# Designing a minibinder, substitution by substitution

The target was a bacterial Activator of Hsp90 ATPase homologue 1/2-like C-terminal domain-containing protein.

Target sequence: MDEDRTAATERTLPHPPEAVFAAFETPERLAAWWGPAGFTNEFERFDFRVGGRWVFVMQAPDGTRYPNENEFVLIEPPSRIVLRHVVPPLFTLDVQLEPVAGGTRLGWQQVFDDAGTAQALRHVVEPANEQNLDRLEAVLAAGG

Starting binder sequence: RKRRKELEKEAKKIMEDFKEVLKELYKKKKKKRGDDDDDDDDDKKLARLMIQQYKFVRSVLKELLKNQ

Backbone model:
Amino acid sequence: MDEDRTAATERTLPHPPEAVFAAFETPERLAAWWGPAGFTNEFERFDFRVGGRWVFVMQAPDGTRYPNENEFVLIEPPSRIVLRHVVPPLFTLDVQLEPVAGGTRLGWQQVFDDAGTAQALRHVVEPANEQNLDRLEAVLAAGG
Amino acid sequence: RKRRKELEKEAKKIMEDFKEVLKELYKKKKKKRGDDDDDDDDDKKLARLMIQQYKFVRSVLKELLKNQ
């Protein structure tokens, strides 16, 4: 794995792997937490299967709309989801859910195709990923 | 206030650096496709995607600054 292309983080969540995994399974759940703080999601297509696509629009707080699209590359319930971001910037996101005492250790590896992109964006992407996981944690705490 | 201005300068530099990365990627992708007569429409599509990605990143960075 090329570290120059990777933005990685991890987080221990006080929820079983099955509950964390379920947060990815439907567009309604994903829409509630996907993206950095303030962004909303409107799904046009969502097929939760290997080769399935999620076609959606992310909307910034100022109302600007950004078409977006991912493809599921690997789904191994309840422990791993790999998705491919198929619009620029191109990356692969590998999510691991490892059972630990009291919950789940979530691994989050975002691997960009272009190392220059990863390097230029590191200080945007890393805090954005932490916000994304804060939102996930909030949805899980609310019983999602 | 002074910390806010320093963060805004850093954000501007991030976007300038990213813009240069996108320019290099644009040049590389044009060369990989080769020189054929129908490249104008493909070049416009590539440019639109590069601009969209730039604008998206700028929006994310703007929102990150609100939370600092």

Every structure and every verdict on binding here came from a computed prediction of the interface, not from measurement.

## Step 1: F18Y/F56I/V57M

F18Y/F56I/V57M ranked far lower than the starting design, which remained the running best. Phe18, on the binder's first helix, had rested against target Ala120 and Leu121. On the second helix, Phe56 had sat among target Phe39, Met58 and Tyr66, and Val57 against target Leu121 and Val124. The variant could not be placed reliably. Its new side chains were still largely hydrophobic, which suggested a problem of shape, though no single substitution could be blamed.

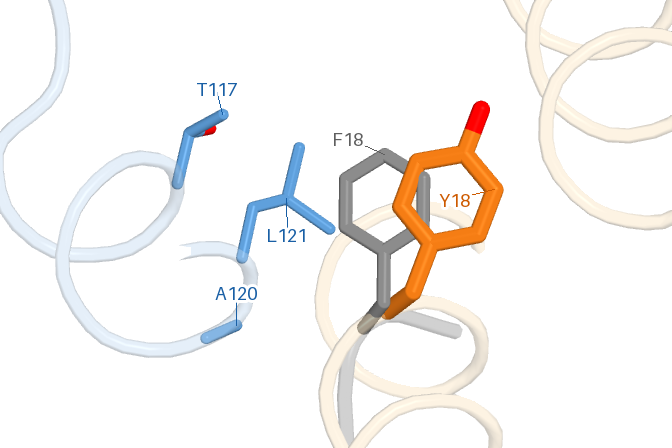
F18Y overlaid on the earlier design's pose, with the old side chain in gray, the new one in orange, and target Thr117, Ala120 and Leu121 in blue. In every panel, a dashed line is a polar contact in that particular model; the discussion ignores those that don't recur across predictions.

## Step 2: Q52N/E63A

Q52N/E63A left the ranking about level and was not kept. Binder Gln52 had only grazed target Tyr66 and Pro67, and the shorter Asn52 grazed Tyr66 alone. Binder Ala63 kept the glutamate's contact with target Pro61 but lost Phe39, while binder Lys55 gained packing against target Tyr66. The negative charge at position 63 appeared dispensable.

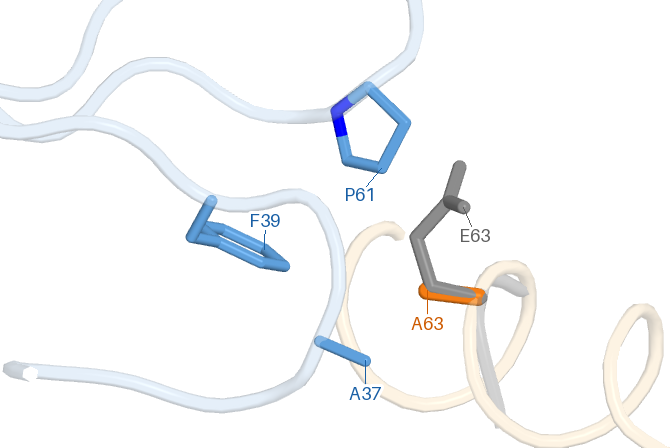
E63A beside target Ala37, Phe39 and Pro61.

## Step 3: V60D/L64V/N67D

With V60D/L64V/N67D, the modelled interaction got much weaker. Binder Val60 had nestled against target Pro36, Phe39 and Val124, and binder Leu64 against target Val124, Pro127 and Gln131. Binder Asn67 had merely brushed target Ala37 and Gln131. No dependable complex emerged. One plausible cause was Asp60, since a carboxylate among nonpolar groups gives up its water without finding new partners.

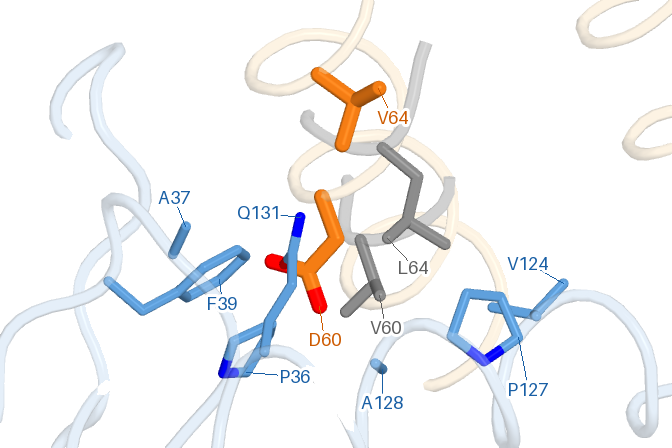
V60D and L64V overlaid on the earlier design's pose, near target Pro36, Phe39, Val124, Pro127 and Gln131.

## Step 4: K55L/V60K/L64F

The K55L/V60K/L64F variant ranked far lower than the running best. Binder Lys55 had made a backbone hydrogen bond to target Tyr66, but the new arrangement was too uncertain to show its fate. Position 60 again received a charge, now positive, where valine had met target Pro36, Phe39 and Val124. That patch may disfavor either charge, although position 64 changed in both variants too.

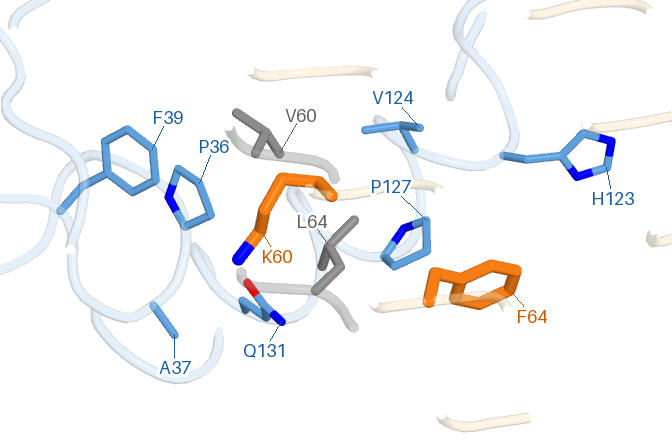
V60K and L64F with target Pro36, Phe39, His123, Val124 and Pro127.

## Step 5: V21P/F56L

V21P/F56L made the modelled interaction far weaker, and the binder had no trustworthy position on the target. Binder Val21 had lain against target Gly116 and Thr117. Proline lacks the amide hydrogen that a helix relies on and may have distorted the first helix. Leu56, meanwhile, offered no aromatic ring to target Phe39 and Tyr66. Either change could have been responsible.

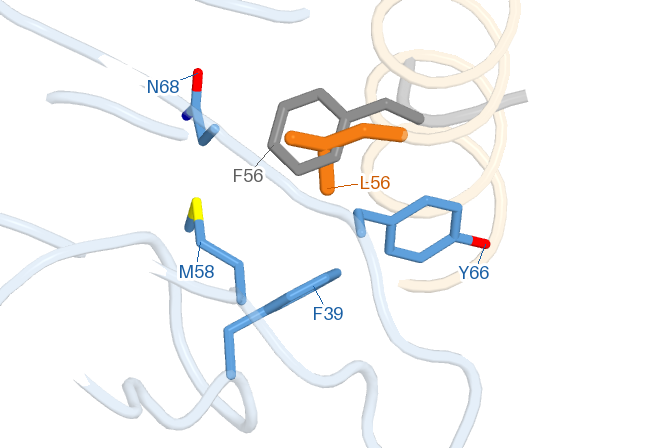
F56L near target Phe39, Met58, Tyr66 and Asn68.

## Step 6: Q52L/Q53V/L61W

After Q52L/Q53V/L61W, the design ranked much lower. Binder Leu52 pressed on target Tyr66 more firmly than glutamine had, Trp61 kept the leucine's contact with target Val124, and binder Ile14 gained target His123. Binder Val53 held target Pro88 but lost Pro89, which Gln53 had also reached. These modest shifts did not explain so large a drop. Valine's low helix propensity or tryptophan's bulk may have contributed.

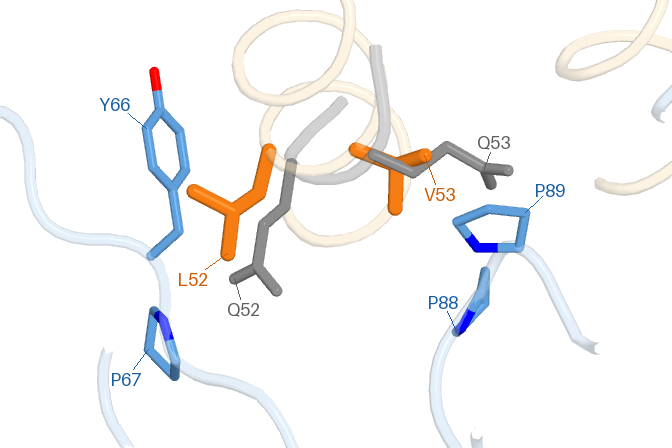
Q53V and Q52L with target Tyr66, Pro67, Pro88 and Pro89.

## Step 7: D17V/F56W

The modelled interaction became much weaker with D17V/F56W, and no reliable contacts could be read. Binder Asp17 had scarcely reached target Ala120, whereas Phe56 had been well engaged. The larger rings of Trp56 may not have fitted among target Phe39, Met58 and Tyr66, though a cost from Val17 in the first helix could not be excluded.

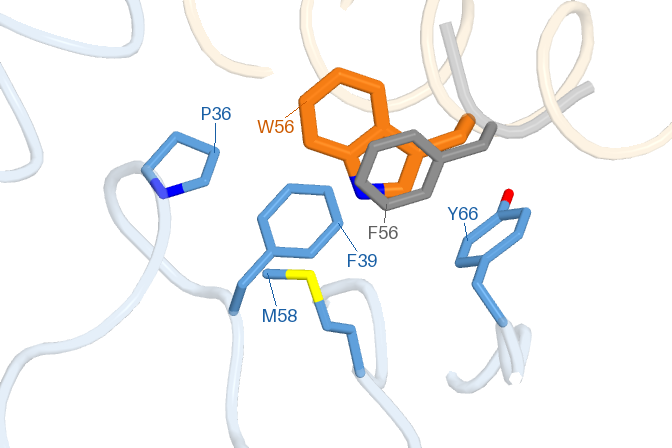
F56W beside target Pro36, Phe39, Met58 and Tyr66.

## Step 8: L25K/Q52F

L25K/Q52F ranked lower and was set aside. Binder Leu25 had leaned on target Asp114. Lys25 might in principle have paired with that acid, but it only skimmed Asp114 and Thr117. Binder Phe52 turned glutamine's faint contacts with target Tyr66 and Pro67 into real packing. Any benefit from the ring was perhaps outweighed by the loss of leucine, and a nearby opposite charge did not guarantee a salt bridge.

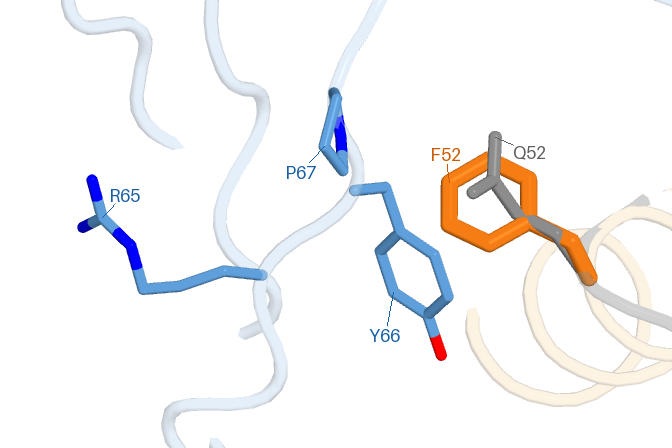
Q52F alongside target Arg65, Tyr66 and Pro67.

## Step 9: F56Y/S59M

Introducing F56Y/S59M sent the ranking far lower and left the docking unresolved. Tyr56 added a hydroxyl where the binder's phenylalanine had met the largely nonpolar target Phe39, Met58 and Tyr66. Binder Ser59 had both touched and hydrogen-bonded to that Tyr66, and methionine was longer and had no hydroxyl. An unpaired polar group at 56, crowding at 59, or both were reasonable explanations.

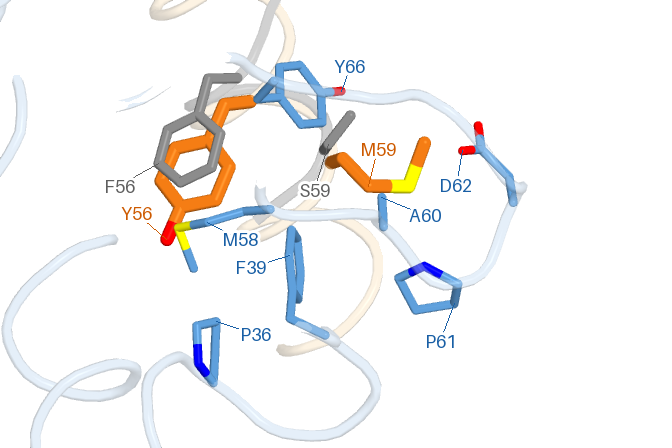
S59M and F56Y with target Phe39, Met58, Ala60, Pro61 and Tyr66.

## Step 10: F18D/L49Q

F18D/L49Q gave a far weaker modelled interaction, with no credible placement of the binder. Both substitutions made hydrophobic contact residues polar: binder Phe18 had covered target Ala120 and Leu121, and binder Leu49 had rested on target Pro88. Aspartate probably suited the first surface poorly, and glutamine may have loosened the contact with the proline ring.

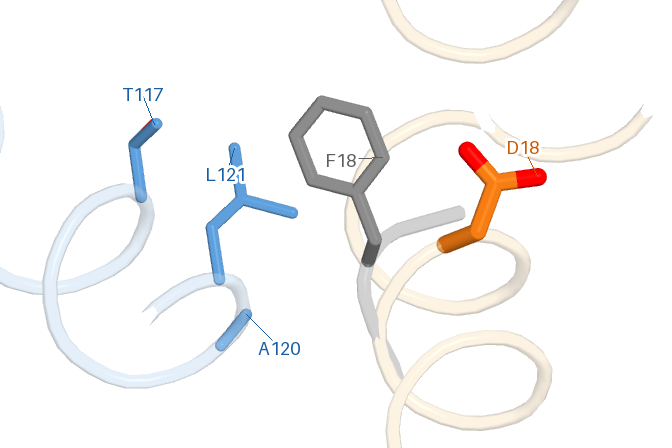
F18D overlaid on the earlier design's pose, beside target Thr117, Ala120 and Leu121.

## Step 11: F56Y/V57P/K62R

The design carrying F56Y/V57P/K62R ranked far lower, and its contacts were too doubtful to interpret. Binder Lys62 had hardly engaged target Asp62, and arginine preserved its charge. The likelier causes were the added hydroxyl at 56 and the proline at 57, which could have kinked the second helix where valine had met target Leu121 and Val124.

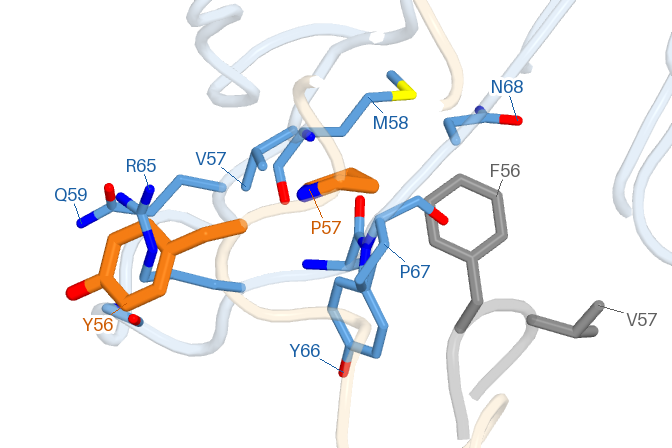
V57P and F56Y overlaid on the earlier design's pose, with target Met58, Arg65, Tyr66 and Pro67.

## Step 12: F18I/F56M/V57F

Under F18I/F56M/V57F, the modelled interaction got far weaker, so the starting design was still the running best. No convincing complex was predicted. The binder lost its rings at 18 and 56 and gained one at 57, where compact valine had faced target Leu121 and Val124. As in step 1, the placement of bulk seemed to matter beyond hydrophobicity alone.

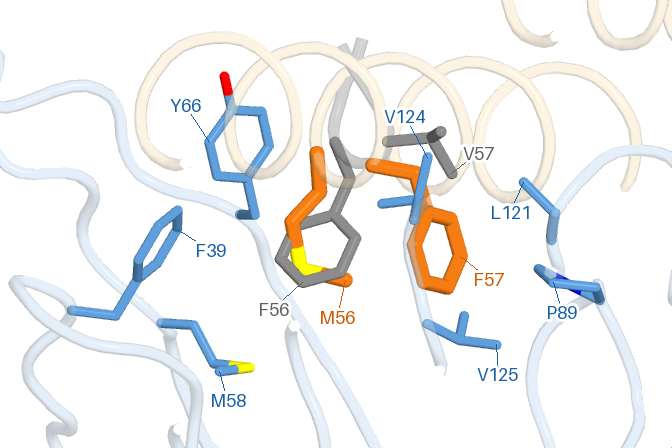
F56M and V57F among target Phe39, Met58, Tyr66, Leu121 and Val124.

## Step 13: R3T/N67R

R3T/N67R ranked higher and became the running best. Binder position 3 lay in a loop and made no lasting target contact as either arginine or threonine. Near the end of the second helix, Arg67 settled against target Ala37, which Asn67 had only brushed. Arginine's long side chain may have extended the edge of the interface, but an indirect contribution from Thr3 remained possible.

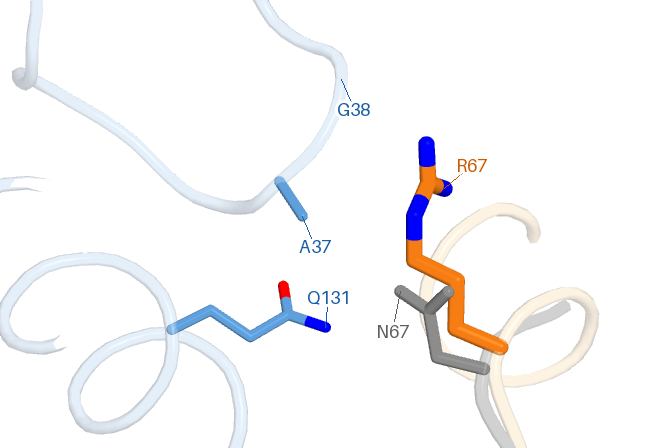
N67R near target Ala37, Gly38 and Gln131.

## Step 14: F18Y/Q53S/K55N

Adding F18Y/Q53S/K55N made the modelled interaction stronger, and all three were carried forward with R3T/N67R. Binder Tyr18 stayed against target Leu121 but lost Ala120. Binder Ser53 retained glutamine's packing against target Pro88 and added a hydrogen bond to its backbone. Asn55 preserved the backbone hydrogen bond to target Tyr66, and binder Gln52 gained packing against target Pro67.

The short serine may have allowed a closer polar fit, though its effect was not isolated. Since F18Y was tolerated here, the drop in step 1 more probably involved F56I or V57M.

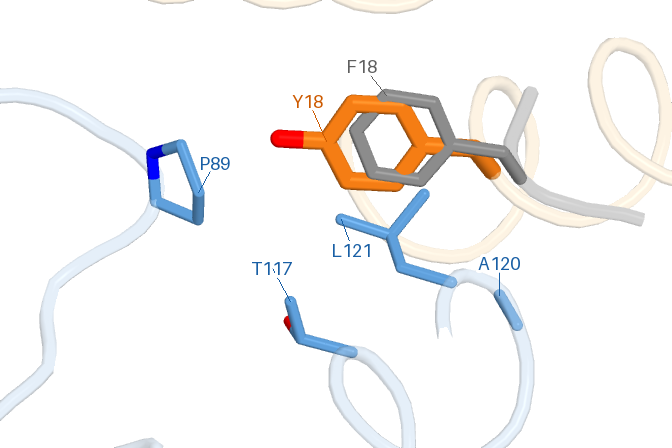
F18Y with target Pro89, Thr117, Ala120 and Leu121.

## Step 15: Q52W/N55Q/L64M

Q52W/N55Q/L64M ranked about even with the new running best and was not adopted. Binder Trp52 still lay against target Pro67 but lacked the hydrogen bond that Gln52 had made to its backbone. Gln55 lost the bond to target Tyr66. Binder Met64 added target Ala128 to leucine's contacts with Val124 and Pro127. Elsewhere, binder Ile14 moved from target Val124 to His123, Asp17 gained target Ala120, and Val57 lost target Val124. The gains and losses may have cancelled.

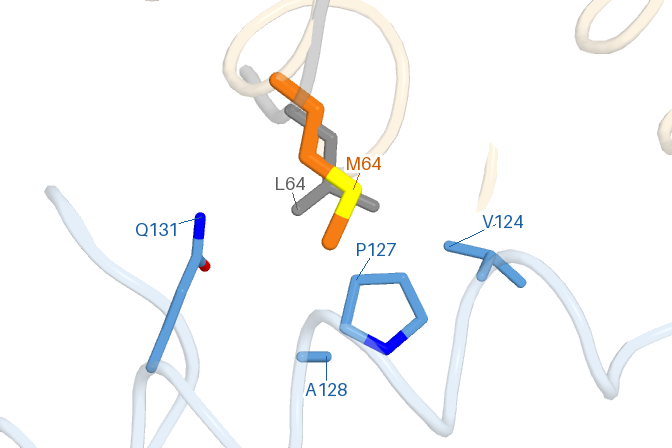
L64M beside target Val124, Pro127, Ala128 and Gln131.

## Step 16: E24R/S59A/L64Q

With E24R/S59A/L64Q, the modelled interaction was essentially unchanged, and the running best stood. Binder Arg24 formed a salt bridge with target Asp114, whereas Glu24 had had no stable target partner. Ala59 kept serine's contact with target Tyr66 and added Phe39, which binder Glu63 lost. Gln64 traded leucine's packing against target Val124 and Pro127 for a hydrogen bond to the Val124 backbone. The new polar bonds may only have repaid the lost packing and the cost of shedding water.

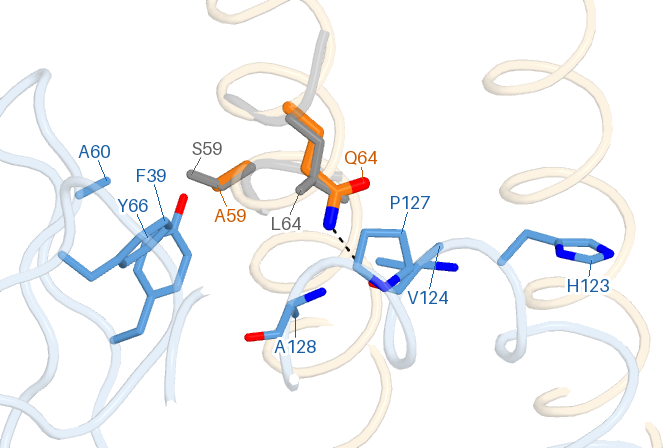
L64Q and S59A with target Phe39, Tyr66, Val124 and Pro127.

## Step 17: D17E/N55Q/K62A

D17E/N55Q/K62A made no appreciable difference to the ranking and was not retained. Binder Glu17 reached target Ala120 more fully than the shorter aspartate had. Gln55 kept the backbone hydrogen bond to target Tyr66 and also leaned on that residue, so the bond's loss in step 15 probably depended on context. Binder Ala62 gave up lysine's marginal contact with target Asp62. These positions appeared fairly permissive.

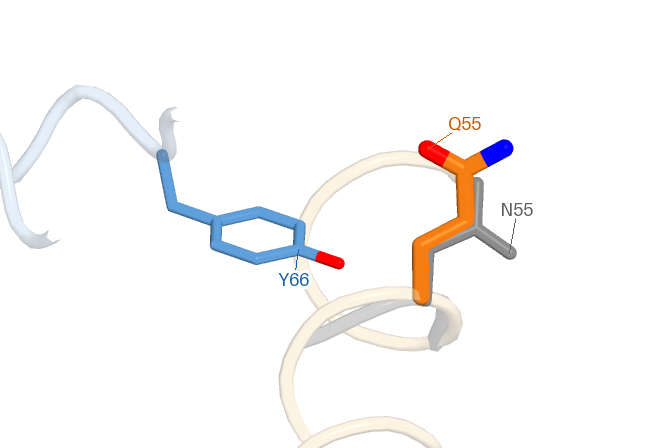
N55Q next to target Tyr66.

## The overall best design

The design from step 14, carrying R3T/F18Y/Q53S/K55N/N67R, was the overall best. It ranked higher than the start, and its interface was predicted with confidence.

Final binder sequence: RKTRKELEKEAKKIMEDYKEVLKELYKKKKKKRGDDDDDDDDDKKLARLMIQSYNFVRSVLKELLKRQ

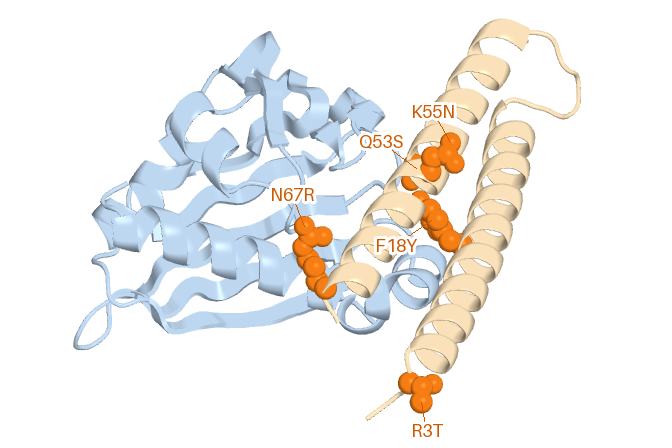
The whole final complex, with the target in pale blue, the binder in pale orange, and side chains that differ from the start as orange spheres.

## What this target wants from a binder

The predictions favored a closely fitted nonpolar center on the binder's second helix: phenylalanine at 56 against target Phe39, Met58 and Tyr66, and compact valines at 57 and 60 around target Val124. Every variant that altered these positions ranked far lower, although none was changed alone and 57 always changed with 56. Binder Ile14, Val21, Leu25, Leu49 and Leu61 supplied the surrounding packing, together with an aromatic ring at 18 against target Leu121.

At the edges, the favored design used polar side chains. Binder Gln52 and Ser53 bonded to the backbone of target Pro67 and Pro88 respectively, Asn55 held a backbone hydrogen bond to target Tyr66, and the long Arg67 reached target Ala37. Alanine at 59, 62 or 63, and methionine or glutamine at 64, were tolerated in the combinations tried, but extra contacts did not ensure a higher rank.

The predictions argued against charges at 18 or 60, prolines within the helices, replacing Phe56, and added bulk at 57 or 59.